# Nanobody mutations at the interface with MraZ

The target is the transcriptional regulator MraZ from unclassified Dehalococcoidia.

Target sequence: MAFRGTYEHTLDDRGRVAIPARYRHLFSEGIILVQGEDGCVEMYNPHDFEVSSEAYTAEPVATRHGRHLRRTRFAPAFDAELDRQGRVVVPPFLRQWGDLNGGVIICGREDCLEIWNPQCWAQEMGQMGQAKPEEGT

Starting nanobody, numbered sequentially: EVQLVESGGGLVQPGGSLRLSCAASGRTFSSSVLGWFRQAPGQEREFVALILRIGGITDYSDSAKGRFTISRDNAKNTVYLQMNSLKPEDTGVYFCAAFQLSDDVKVYWGQGTQVTVSS

The two are predicted to dock like this:
Amino acid sequence: MAFRGTYEHTLDDRGRVAIPARYRHLFSEGIILVQGEDGCVEMYNPHDFEVSSEAYTAEPVATRHGRHLRRTRFAPAFDAELDRQGRVVVPPFLRQWGDLNGGVIICGREDCLEIWNPQCWAQEMGQMGQAKPEEGT
Amino acid sequence: EVQLVESGGGLVQPGGSLRLSCAASGRTFSSSVLGWFRQAPGQEREFVALILRIGGITDYSDSAKGRFTISRDNAKNTVYLQMNSLKPEDTGVYFCAAFQLSDDVKVYWGQGTQVTVSS
């Protein structure tokens, strides 16, 4: 199932954020929260996290490089669960990474949900999604 | 097709105030996160302020925080930027942006309005 759409949500003072209702069932077996490469927080179900992590496990664990790659991906990954209201707690480490407080933007990236600081999101979208200007005469 | 029309720019002395306005179509306004960006000559366009569709939630750049206020008027399909305590470094072209939320976010820009802060 592909994650799609963009949603406005809020992070409360305990670091909880509601997940779009249409996707909550995809997290029934758990949630993995990780640093996103673009400054967001990424949210996976366990299966999708395993698939997305294949690049980090391509090197043998017996090598120093292979152990380093695994540490960079898995050591800062956090297990989480939805509460009865469909909310997840974002750990302080990841809230600091993503500069998450108050309003957030949640968007689907096919394999995960991304949780964004709104300013960072607007800067990212402003660079990538600009409407083409009318060609001048 | 989306049109954004800014107004309210001008020349102002340091410490002065201006209020920028941006009118948008109703569908674009109601479906969008709205923002203001600015661009000084020779620099990239930089974020100033953002207002979400929900709860009146706002976000500001560090340089704008405490001096600028973004607001939206849903009845008039208009977003505002109240700029107080203006400084010469606030000089630039101010662009209204609409981030239309959908499966694919679409970004629309106005043509910009000039703000010049000089003694």

All structures and binding effects are computed estimates that only experiments could confirm.

## The CDR loops around target E8 and W121

In round 1, predicted affinity increases as a result of V33I+S102G. The larger I33 in CDR1 keeps valine's contacts with target E8 and W121, while position 102 in CDR3 still only grazes target G5 and T6. Binder L52 newly reaches target I105, perhaps reflecting a snugger fit. Both mutations carry forward in the parent, the design on which the next round builds.

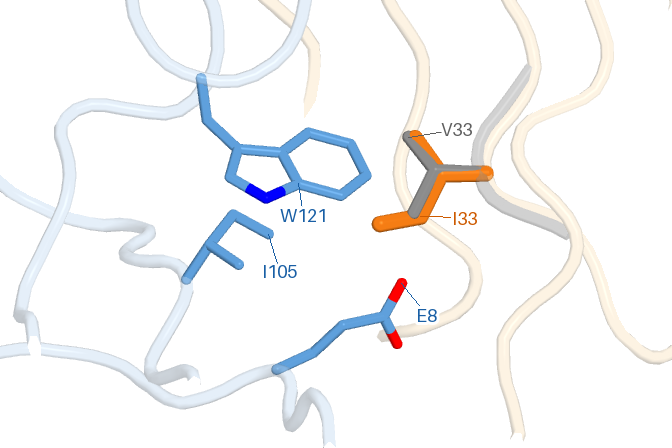
V33I beside target E8, I105 and W121, with the old side chain gray, the new one orange and target residues blue. Dashes in these pictures mark polar contacts in a single prediction; the discussion ignores those that don't recur across predictions.

Placed in the parent in round 2, I57L+F99M+G102N shifts predicted binding sharply for the worse. The F99 ring lies against target W121, A122 and M125, whereas methionine reaches only W121. L57 loosens from target G103. The reduced nonpolar contact probably outweighs a new backbone hydrogen bond between N102 and target T6.

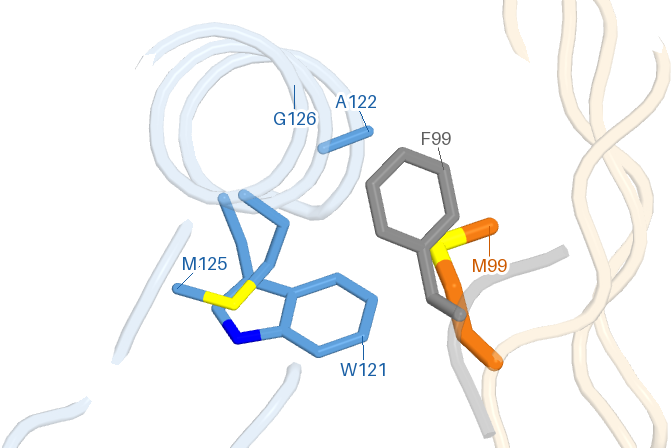
F99M with target W121, A122 and M125.

Round 3 examines I33N+D59M+V107F, which is predicted to reduce binding greatly. The variant cannot be placed reliably, so its contacts are unknown. It puts a polar group where I33 meets target W121, removes the side chain that hydrogen-bonds to the target Q119 backbone, and adds bulk near target M125.

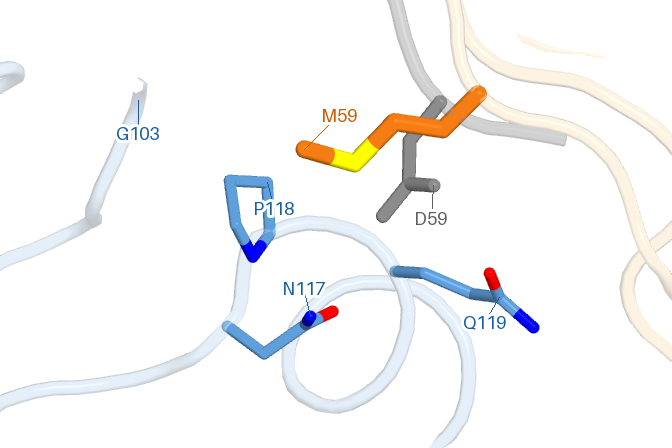
D59M near target P118 and Q119.

The main finding of round 4 is that L52M+F99V markedly weakens the modelled interaction. M52 trades target I105 for G103, V99 loses target A122, and binder L50 and L101 also give up helix contacts. New hydrogen bonds to target T6 and Y7 apparently cannot compensate. The round 1 design remains the parent.

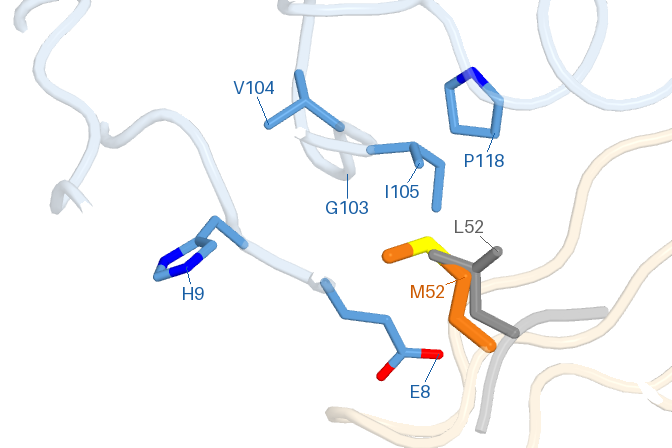
L52M among target E8, G103, I105 and P118.

## The helix face from target P118 to M125

As a result of R53I+D59A+V105F in round 5, computed affinity rises. I53 gives up arginine's salt bridge to target E8 but keeps the backbone hydrogen bond. A59 loses aspartate's hydrogen bond to target Q119, and F105 lies against target T6 and W121 without valine's M125 contact. The pose shifts, bringing binder F37 to target G126 and L50 to W121, while the Y60 backbone bonds to target Q119. This reseating may explain the gain, though no single mutation can be credited. The variant becomes the parent.

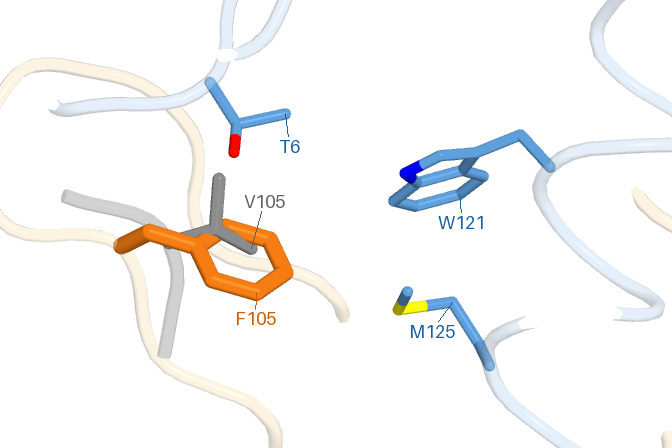
V105F with target T6, W121 and M125, the old binder laid onto the new pose.

In round 6, L50I+I53L+F105P leaves predicted binding about where it was. Positions 50 and 105 both lose target W121, although P105 touches target G5 and T6, and L53 preserves the backbone bond to target E8. A new hydrogen bond from framework R45 to the target G129 backbone may offset the losses. The parent is unchanged.

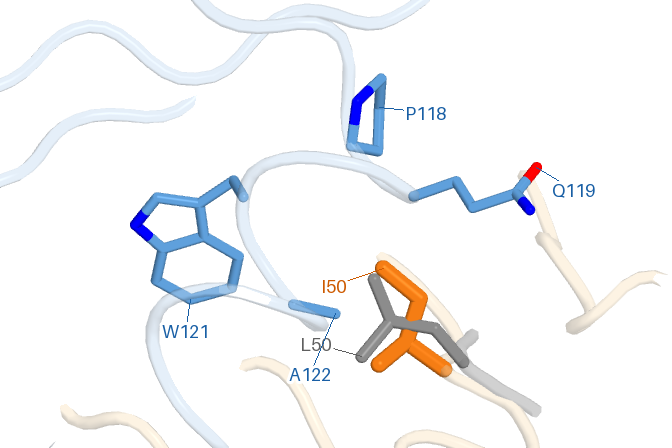
L50I against target P118, W121 and A122.

Round 7 tests F99Y+F105W, and the prediction is much reduced binding. Y99 keeps target W121 and M125, while W105 exchanges target W121 for M125. These modest differences do not explain so large a drop, though the added hydroxyl or bigger ring may fit poorly.

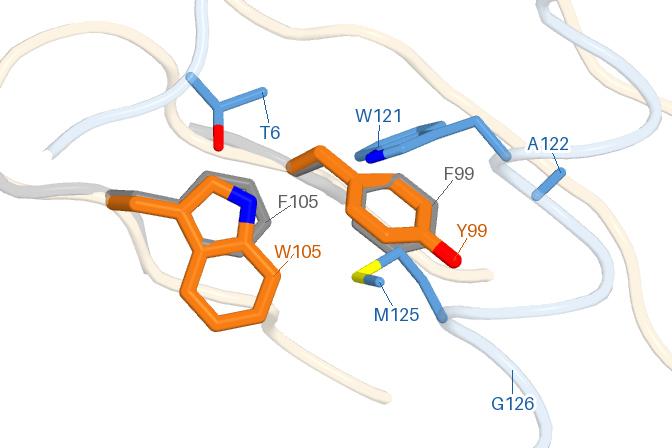
F105W and F99Y near target T6, W121 and M125.

## The strand from target T6 to E8 and its surroundings

The result of round 8 is that L50R+I53E+D103H severely weakens the predicted interaction, leaving no dependable pose. In the parent, L50 covers target P118, W121 and A122, and binder D103 forms a hydrogen bond to target Y7 and a salt bridge to target R22. Burying arginine, placing an acid near target E8 and removing the aspartate are all plausible costs.

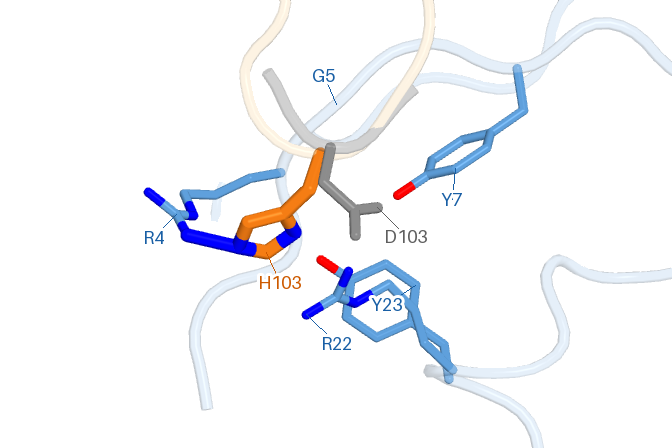
D103H near target Y7 and R22.

With L52K+I54K+G102Y in round 9, expected affinity falls steeply, and the binder's position is again uncertain. The parent's L52 and I54 both rest against target E8, with L52 also touching target P118. Lysines might seem to complement E8, but they may disturb this close fit, as may tyrosine where binder G102 meets target T6.

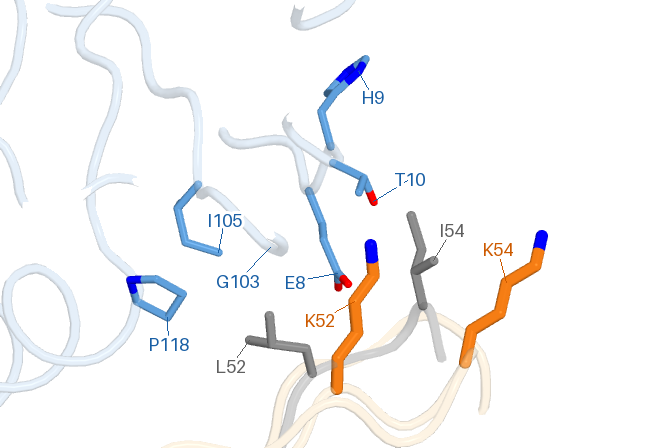
L52K and I54K near target E8, G103 and P118, the variant laid onto the earlier design's pose.

Introducing I54H+G102A+F105Y in round 10 shifts modelled binding unfavorably. The backbone bonds from position 54 to target E8 and from 102 to target T6 survive. However, H54 loses isoleucine's packing against E8, and Y105 only brushes target T6 and W121, suggesting that those bonds need close side-chain contact around them.

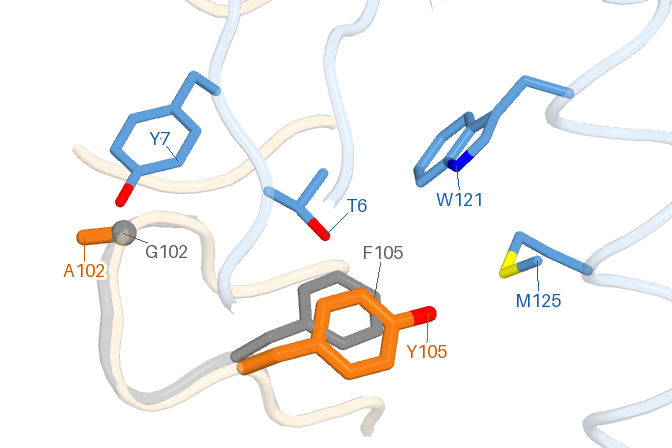
F105Y and G102A with target T6, Y7 and W121.

For L52F+G102R in round 11, the prediction is a large reduction in binding. Both side chains add contacts, F52 with target I105 and R102 with target Y7. Yet binder A59 and Y60 let go of target Q119, and L101 leaves Y7, so the extra bulk may displace neighboring parts of the binder.

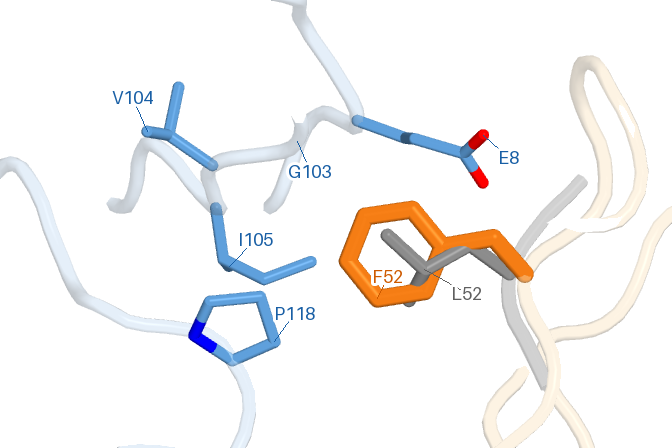
L52F among target E8, G103, I105 and P118.

## CDR3 and the flanking loops

Round 12 shows that F99P+G102R+D103Y greatly weakens the computed interaction. P99 still meets target W121 and M125, but R102 lacks glycine's backbone bond to target T6. Y103 merely grazes target G5, forfeiting aspartate's links to target Y7 and R22. The loop appears to lose its polar anchoring.

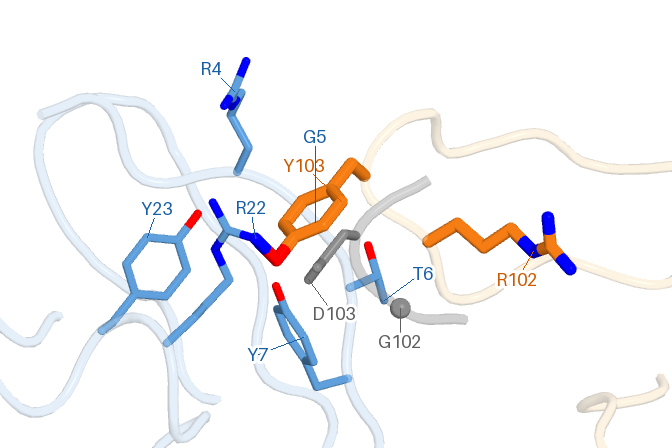
G102R and D103Y near target T6, Y7 and R22.

As a result of G102M+F105M+K106Y in round 13, predicted affinity drops substantially. M105 retains target T6 and W121, and position 106 has no persistent contact before or after. M102 loses the backbone bond to T6, and the unmutated D103 loses its hydrogen bond to target Y7 and its packing against R22, again suggesting a dislodged loop.

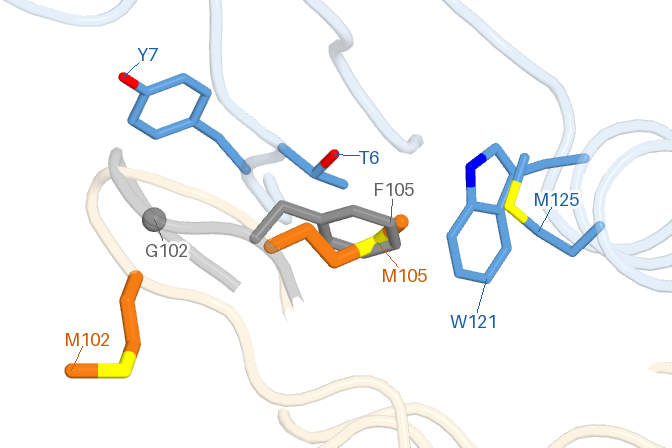
F105M and G102M with target T6, Y7 and W121.

Placed in the parent in round 14, I54N+F99V+F105N moves predicted binding downward. N54 keeps only its backbone bond to target E8, while V99 retains target W121 and M125. N105 hydrogen-bonds to target T6 but abandons W121, and binder D103 loses its bond to target Y7. The new polar contact seems a poor trade. The round 5 design remains the parent.

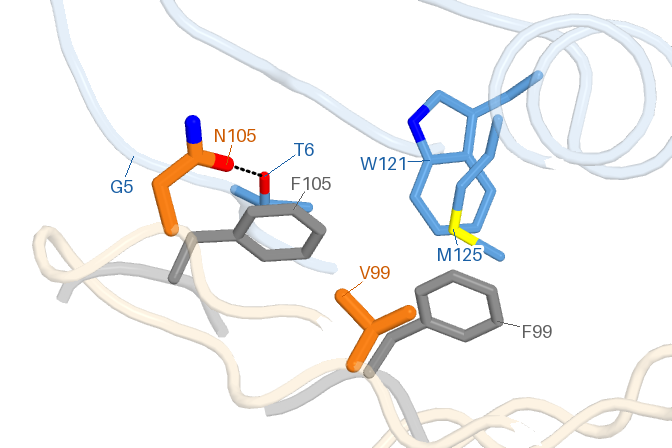
F105N and F99V near target T6, W121 and M125.

Round 15 examines S31D+I57Q+L101P, which is predicted to enhance binding. Q57 hydrogen-bonds to the backbone of target G103, which isoleucine only skimmed. P101 keeps target Y7 but drops leucine's contacts with T6 and E8, and position 31 stays without lasting contact. The new bond and a proline-stiffened CDR3 could each contribute. All three mutations are kept.

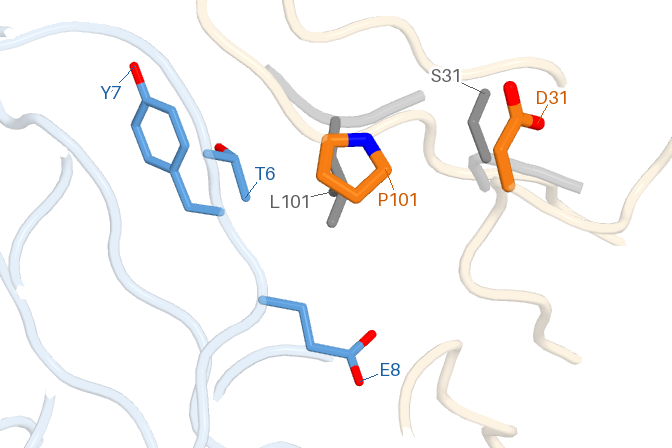
L101P beside target T6, Y7 and E8.

## What the predictions favor

The best design overall comes from round 15 and carries S31D+V33I+R53I+I57Q+D59A+L101P+S102G+V105F. It has a confidently modelled interface and is predicted to bind far better than the start.

Final sequence: EVQLVESGGGLVQPGGSLRLSCAASGRTFSDSILGWFRQAPGQEREFVALILIIGGQTAYSDSAKGRFTISRDNAKNTVYLQMNSLKPEDTGVYFCAAFQPGDDFKVYWGQGTQVTVSS

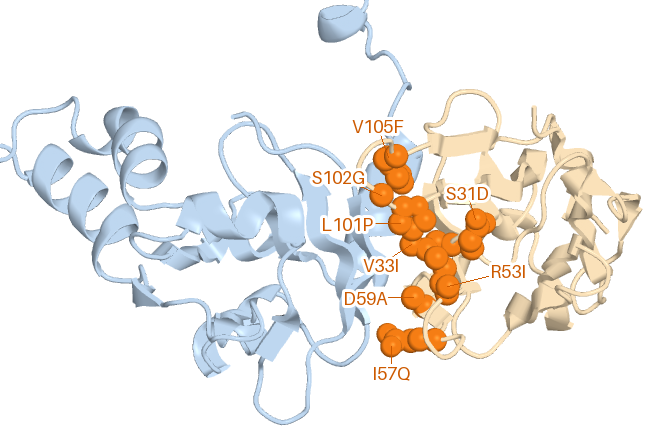
The final complex, with the target pale blue, the binder pale orange and side chains that differ from the start as orange spheres.

The predictions favor nonpolar cover of the target helix, supplied by binder F37, F47, L50, F99 and F105. Phenylalanine suits positions 99 and 105 near target W121 and M125, although a variant with P105 holds level. Around target E8, they favor the aliphatic L52, I53 and I54, with backbone hydrogen bonds from the latter two. The salt bridge to E8 is dispensable.

Polar contacts complete the interface: binder G102 to the target T6 backbone, D103 to target Y7 and R22, Q57 to target G103, and the Y60 backbone to target Q119. Framework Q39, E44 and R45 bond to the region from target G126 to Q130.

Because mutations are tested in groups, individual preferences remain inferences. The predictions argue against charges at binder positions 50, 52 and 54, polar replacements at 54 and 105, side chains in place of G102, and loss of F99 or D103.